# Mutating a nanobody against a Bdellovibrionales CSD protein

The target is a CSD domain-containing protein from unclassified Bdellovibrionales, possibly a single domain of it.

Target sequence: MIFGRIKCYFQSRGYGYIEDFSGREVYFYYTSVEGAAPCDIVNGASVCFEVISTGIGLEAQHVKISNML

Starting nanobody, numbered sequentially like the target: QVKLEESGGGLVQAGRSLRLSCAASEHLSSIEYMGWFRQAPGKERESVAVIAIGSGLTSYADSVKGRFTISRDNAKKTLYLQMNSLKPEDTAVYYCAAVRKGILMEKSWGQGTQVTVSS

Co-folded model of the target and the binder:
């Protein structure tokens, strides 16, 4: 389990990037976000997630938004 | 910036324990995440342990799981790292870091405390 904050989310494309506590940028698809509608995904939201390594970078799985304010 | 001051480092024999402390200049209620990083000679600074202040949930680097425990005392405005079963590989400068509540992941850093583990 990793902690971070959504750095940017592209509503029209359905993906974005998380900055984790270590300073890494982690890619995520809206379909990996649990318990939130895509329209509720906002920049600066606090998240916890799992990371996988892909051939092109880090990707977040099981993304949970812990603070929407 | 949150002002952070580490203490508790030193020279210890392998297999022994140390507890690091990090005193914050403000109430922890204004802080989203706190954690410990370390930097060994010739290596990049790496995350060791993180606590989400509000929920109390924790995250650890694989290399320290089961040996290190992060905790905090809100009343004392202090973060702790209990380091058990220390190995020579744990030798590093240990840094406290904090991220305030808000939209940015900008970290406030302490000055660091040296931990040296001899065999």
């Amino acid at each position: 389990m990793i902690f971070g904050r959504i750095k940017c989310y592209f509503q029209s494309r359905g993906y974005g990037y998380i900055e984790d506590f270590s300073g890494r940028e982690v890619y995520f698809y809206y379909t990996s976000v649990e318990g939130a509608a895509p329209c509720d995904i906002v920049n600066g939201a606090s998240v916890c997630f799992e990371v996988i390594s892909t051939g092109i970078g880090l990707e977040a799985q099981h993304v949970k938004i812990s603070n929407m304010l | 910036q949150v002002k952070l001051e580490e203490s508790g480092g030193g020279l210890v024999q392998a297999g022994r324990s140390l507890r690091l402390s990090c005193a914050a200049s403000e109430h922890l209620s204004s802080i989203e995440y706190m954690g410990w990083f370390r930097q060994a000679p010739g290596k990049e600074r790496e995350s060791v342990a993180v606590i989400a202040i509000g929920s109390g949930l924790t995250s650890y680097a694989d290399s320290v799981k089961g040996r290190f425990t992060i905790s905090r005392d809100n009343a004392k405005k202090t973060l702790y790292l209990q380091m058990n079963s220390l190995k020579p590989e744990d030798t590093a400068v240990y840094y406290c870091a904090a991220v305030r509540k808000g939209i940015l992941m900008e970290k406030s850093w302490g000055q660091g405390t040296q931990v040296t583990v001899s065999s």

The structures and binding effects described here may be plausible, but all are computed and none is measured.

## 1. Ser59Arg and Leu104Trp

In the binder's CDR2, Ser59 hydrogen-bonds to the backbone of target Met1 and rests against Phe3. In CDR3, the backbone of Leu104 bonds to target Arg5.

Predicted affinity is far lower than for the starting design, which remains the running best. No reliable complex emerges, and either larger side chain could be crowding the interface.

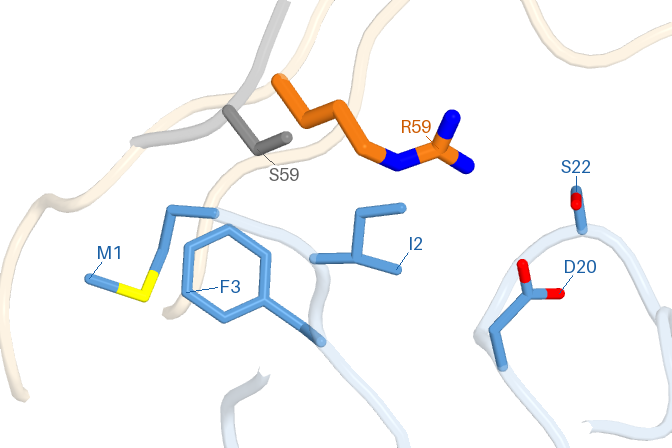
Ser59Arg near target Met1, Ile2 and Phe3, with the old side chain gray, the new one orange and target residues blue. These views use one predicted model apiece and draw its polar contacts as dashes; the text counts only contacts that most of the models share.

## 2. Val50Leu

Val50 in CDR2 lies against the target's Phe3 and Phe21.

The mutation is expected to hurt and is dropped. The binder's placement becomes uncertain. Leucine is also hydrophobic, so the likely problem is its longer reach toward the rings.

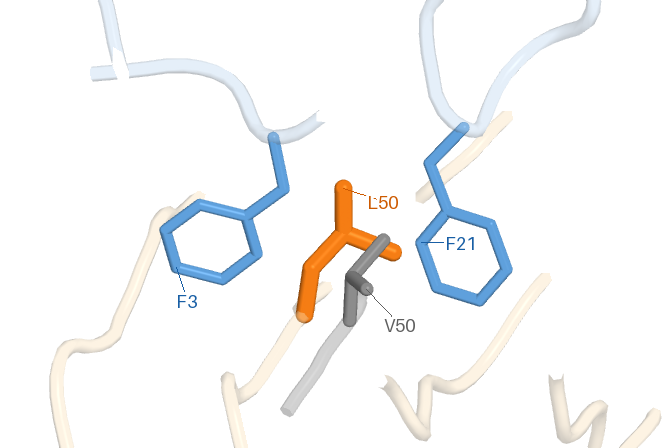
Val50Leu with target Phe3 and Phe21.

## 3. Val99Thr

Val99 in CDR3 touches target Phe21.

This design underperforms in silico, with no dependable binding geometry, so valine stays. Threonine has nearly the same shape but swaps a methyl for a hydroxyl, which probably suits an aromatic neighbor poorly.

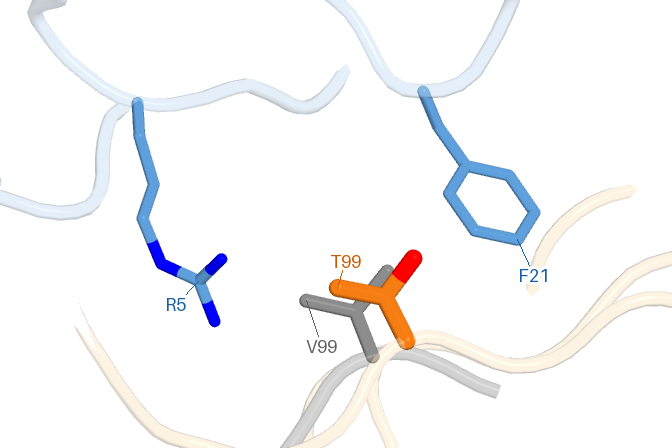
Val99Thr with target Arg5 and Phe21.

## 4. Leu104Ser

Leu104 engages target Arg5 through a backbone hydrogen bond.

The serine design is predicted to bind more tightly and becomes the running best. The backbone bond survives, and binder Glu32 now also lies against target Arg5. A smaller side chain may let the loops settle around that arginine.

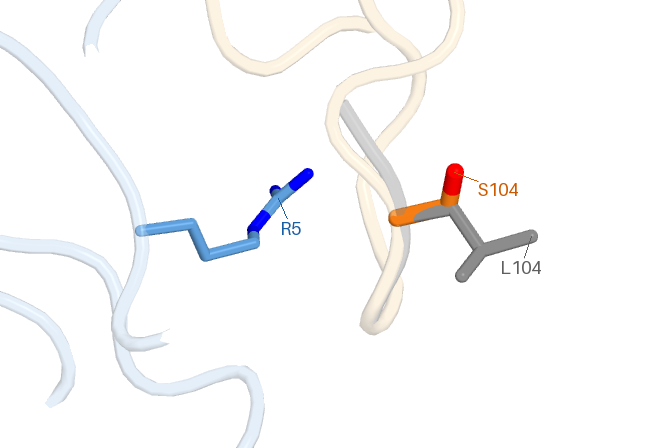
Leu104Ser beside target Arg5.

## 5. Tyr33Trp and Leu57Trp

Tyr33 in CDR1 touches target Phe3, Gly4 and Phe21 and hydrogen-bonds to the Gly4 backbone. Leu57 in CDR2 covers target Met1 and Phe3.

Together the mutations are predicted to diminish binding and are discarded. Trp33 reaches target Arg5 and Ser46 but loses the hydrogen bond, while Trp57 trades target Met1 for Cys48. Binder Met105 also leaves target Phe21, and binder Glu32 no longer nestles against Arg5. Broader rings apparently fail to repay these losses.

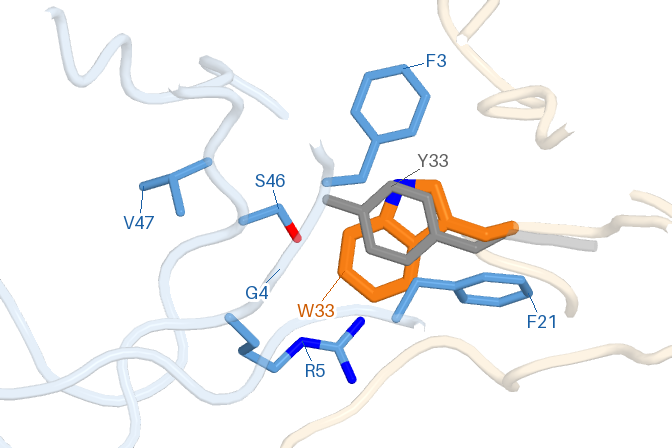
Tyr33Trp among target Phe3, Gly4, Arg5, Phe21 and Ser46.

## 6. Tyr33Val and Arg100Ser

Tyr33 brings a ring to the target's phenylalanines and a hydrogen bond to its Gly4. Arg100 in CDR3 bonds through its backbone to target Arg5.

The pair is expected to hurt greatly and is not kept. The complex is poorly defined. Valine has neither ring nor hydroxyl, a plausible cause, though this design cannot separate the mutations.

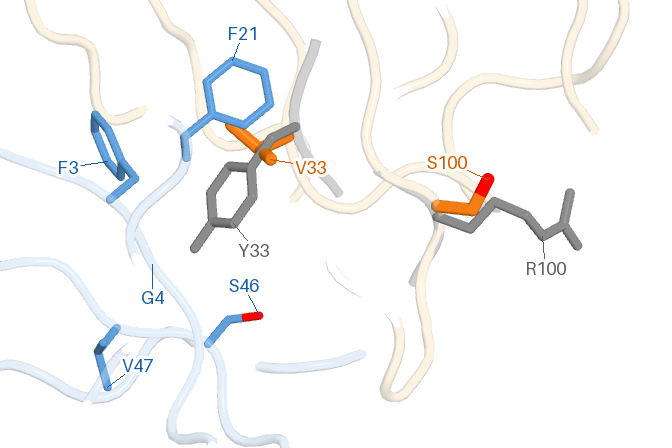
Tyr33Val and Arg100Ser, with target Phe3, Gly4 and Phe21.

## 7. Tyr33Asp and Thr58Asn

Tyr33 spans target Phe3, Gly4 and Phe21, whereas Thr58 in CDR2 only grazes Phe3.

Predicted affinity is much lower, with no trustworthy placement, and the running best stands. Aspartate is the likelier culprit, since it would put a charge against hydrophobic rings.

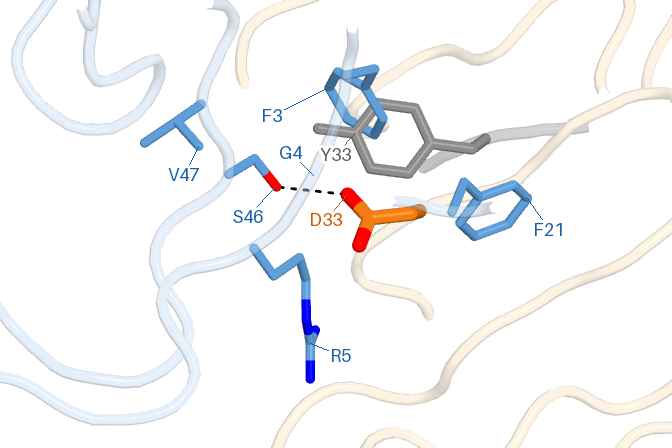
Tyr33Asp near target Phe3, Gly4 and Phe21.

## 8. Arg100Ser and Ile103Asn

Arg100 has its backbone bond to target Arg5, and Ile103 in CDR3 rests on target Gly44.

This pair outperforms the running best in silico and replaces it. Asn103 still meets target Gly44, while Ser100 only brushes Arg5, so the contacts do not explain the gain. Removing a positive charge near the target's arginine may contribute. The result also points to Tyr33Val as the trouble in design 6.

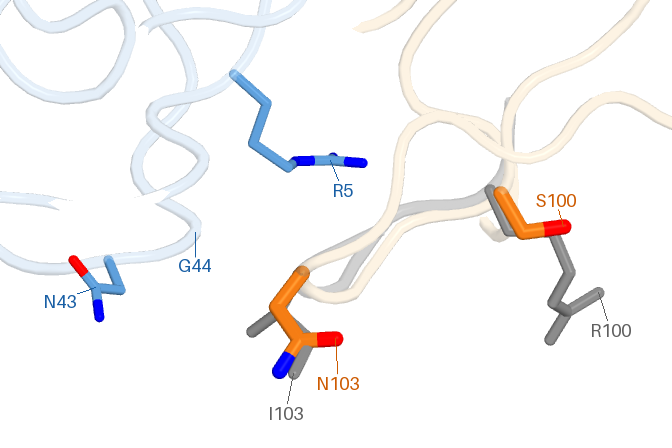
Ile103Asn and Arg100Ser, with target Arg5, Asn43 and Gly44.

## 9. Asn103Met

Asn103 sits against target Gly44.

Predicted affinity is essentially unchanged, so asparagine stays. Methionine additionally reaches target Asn43, to no evident benefit. The position seems to accept both polar and hydrophobic side chains.

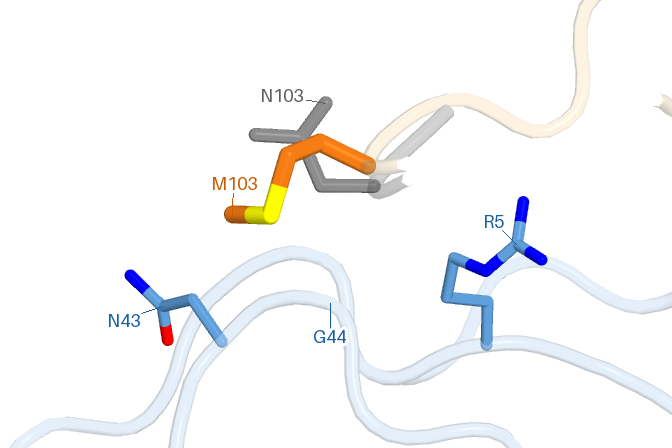
Asn103Met near target Arg5, Asn43 and Gly44.

## 10. Glu32Asn and Met105Asp

Glu32 in CDR1 forms a salt bridge with target Arg5 and a hydrogen bond with Ser46. Met105 in CDR3 stretches across target Gly4, Arg5, Glu19 and Phe21.

The design is predicted to bind far more weakly and is set aside. It finds no convincing position on the target. Aspartate would sacrifice hydrophobic contact and bring negative charge near target Glu19, while asparagine may be too short to reach the partners of Glu32.

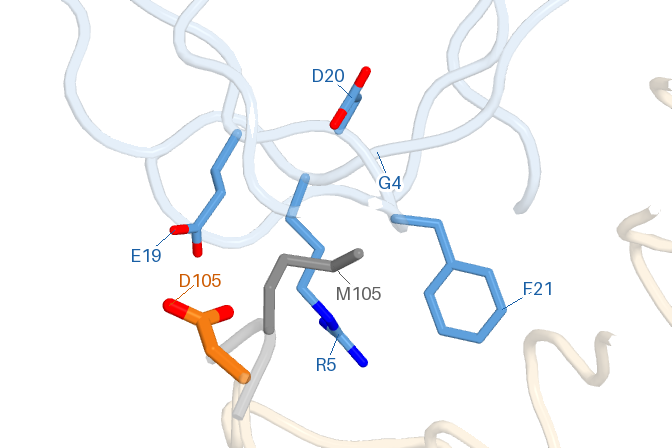
Met105Asp among target Gly4, Arg5, Glu19, Asp20 and Phe21.

## 11. Val50Ile and Ser104Pro

Val50 touches target Phe3 and Phe21, and the Ser104 backbone bonds to target Arg5.

These mutations are predicted to diminish binding sharply, and neither is retained. The binding arrangement is unresolved. Isoleucine, like leucine earlier, may overfill the space, and proline could distort the backbone that meets the arginine.

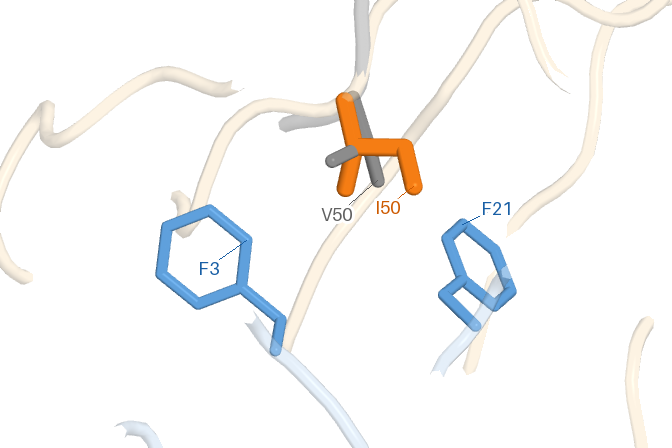
Val50Ile with target Phe3 and Phe21.

## 12. Glu32Gln and Asn103Phe

Glu32 pairs with target Arg5 by charge and hydrogen-bonds to Ser46. Asn103 touches target Gly44.

The combination is expected to help and becomes the running best. Gln32 gives up the salt bridge but hydrogen-bonds to target Arg5, Ser46 and the Leu69 backbone, while Phe103 stays on Gly44. Binder Ala52 and Ser55 now touch target Leu69, and Ser55 bonds backbone to backbone with Met68. Engaging the target's C-terminal tail may explain the gain, though neither mutation is tested alone.

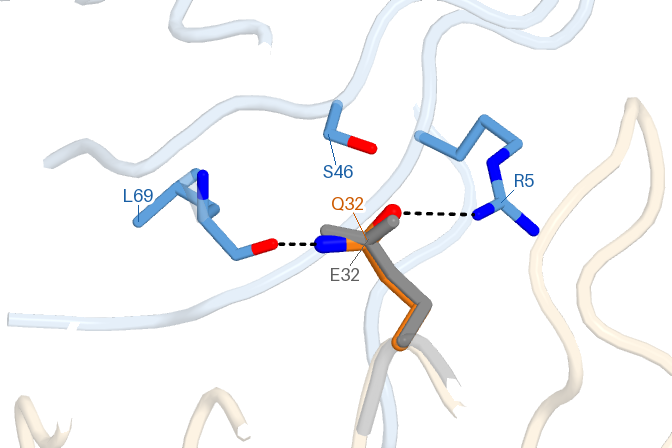
Glu32Gln with target Arg5, Ser46 and Leu69.

## 13. Ser59Phe

Ser59 hydrogen-bonds to the backbone of target Met1 and touches Phe3.

Predicted affinity is far lower, so serine is kept. Phe59 contacts target Met1, Ile2 and Phe3, but the hydrogen bond disappears and binder Leu57 loses Met1. A small hydroxyl-bearing residue appears to be worth more here than extra hydrophobic surface.

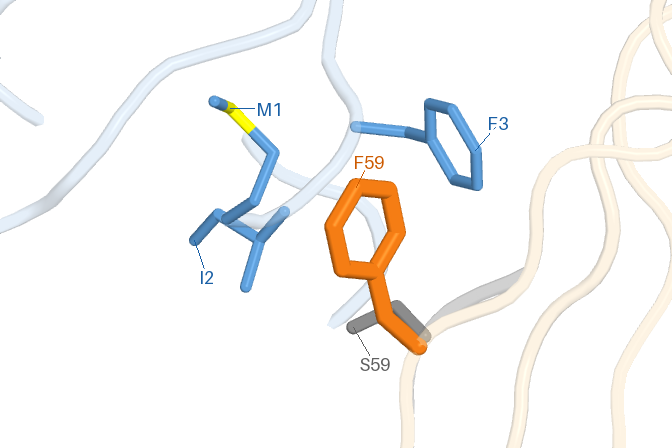
Ser59Phe against target Met1, Ile2 and Phe3.

## 14. Leu57Asn and Ser59Asn

Leu57 and Ser59 both meet target Met1 and Phe3, the serine adding its hydrogen bond.

The design underperforms badly in silico and is dropped. No credible complex forms. Asn57 would put a polar amide on a hydrophobic patch, and Asn59 may not reproduce serine's bonding geometry.

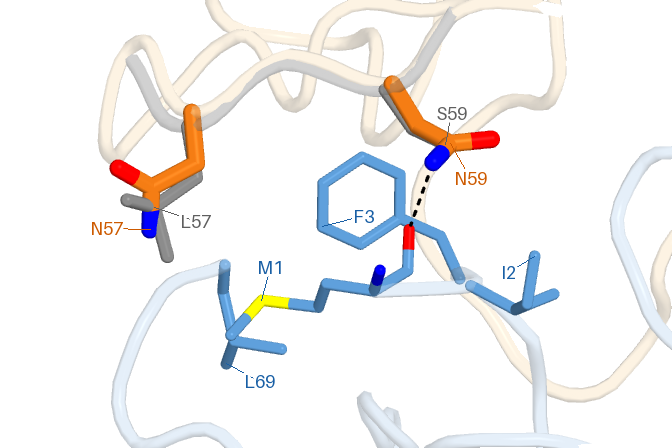
Ser59Asn and Leu57Asn, with target Met1, Ile2, Phe3 and Leu69.

## 15. Gly35Pro and Ser104Thr

Gly35 in CDR1 makes only glancing contact with target Phe21. Ser104 has its backbone bond to target Arg5.

The pair is expected to hurt severely, leaving the running best unchanged. Pro35 and binder Ser47 now touch target Phe21, and binder Lys101 bonds to Arg5. However, Thr104 holds no lasting contact, binder Tyr33 loses target Gly4, and binder Ala52 and Ser55 lose target Leu69. Such scattered changes suggest that the whole binder shifts.

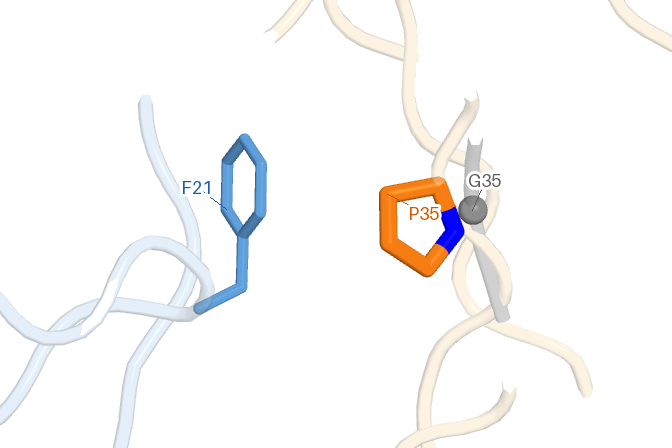
Gly35Pro beside target Phe21.

## 16. Gly54Ala and Ser55Asp

In CDR2, Gly54 skims target Met68 and Leu69, while Ser55 bonds to the Met68 backbone and touches Leu69.

This design is predicted to bind much more weakly and is not adopted. Neither new residue keeps a stable contact. Binder Gln32 loses its bonds to target Arg5 and Leu69, and binder Tyr33 no longer lies against target Gly4. Alanine may restrict the loop, or aspartate may repel the target's terminal carboxylate.

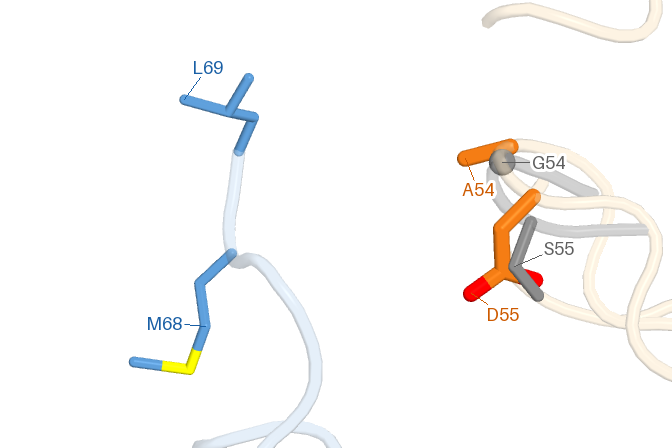
Ser55Asp and Gly54Ala, with target Met68 and Leu69.

## 17. Ser100Arg and Ser104Trp

In the running best, both serines hydrogen-bond through their backbones to target Arg5.

The mutations are predicted to diminish binding greatly and are discarded. The binder has no reliable placement. Arg100 was tolerated earlier, whereas Trp104 also featured in design 1, so the tryptophan's bulk is the stronger suspect.

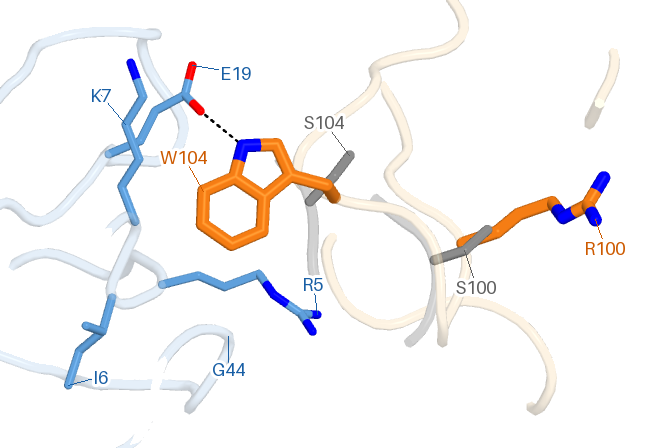
Ser104Trp and Ser100Arg, with target Arg5, Ile6, Lys7, Glu19 and Gly44.

## The best design and what the target wants

Design 12 is the best overall, carrying Glu32Gln, Arg100Ser, Ile103Phe and Leu104Ser. Its predicted affinity is far higher than that of the starting nanobody, though confidence in its modelled interface is moderate.

Final sequence: QVKLEESGGGLVQAGRSLRLSCAASEHLSSIQYMGWFRQAPGKERESVAVIAIGSGLTSYADSVKGRFTISRDNAKKTLYLQMNSLKPEDTAVYYCAAVSKGFSMEKSWGQGTQVTVSS

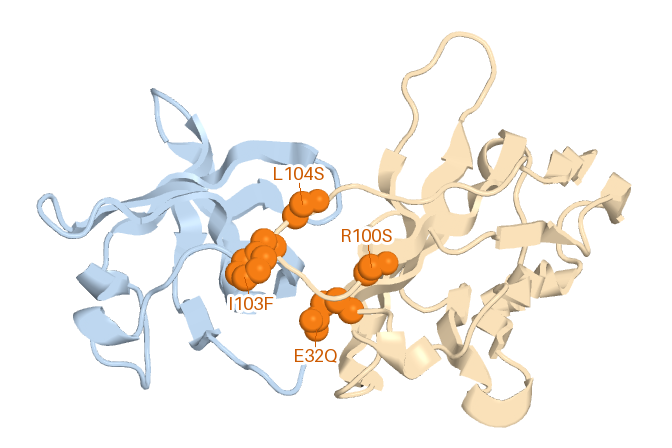
The final complex, with the target pale blue, the binder pale orange and side chains that differ from the start as orange spheres.

The predictions favor a closely fitted hydrophobic surface over the target's Phe3 and Phe21. The binder supplies it with valines at 50 and 99, Leu57, framework Phe37, the flexible Met105, and Tyr33, which also bonds to target Gly4. At the edges, binder Ser59 and Lys107 bond to the backbones of target Met1 and Phe21, respectively.

Around target Arg5, the predictions favor backbone bonds from binder positions 100, 102 and 104, with a small serine at 104 and probably at 100. Binder position 103, over target Gly44, accepts varied side chains. Binder Gln32, Gly54 and Ser55 appear to suit the target's tail.

The predictions argue against extra bulk at binder positions 50 and 59 and a polar residue at 99. On the weaker evidence of paired mutations, they also disfavor replacing Tyr33, Leu57 or Met105, placing proline at 35, altering Gly54 and Ser55, or putting a bulky, branched or rigid residue at 104.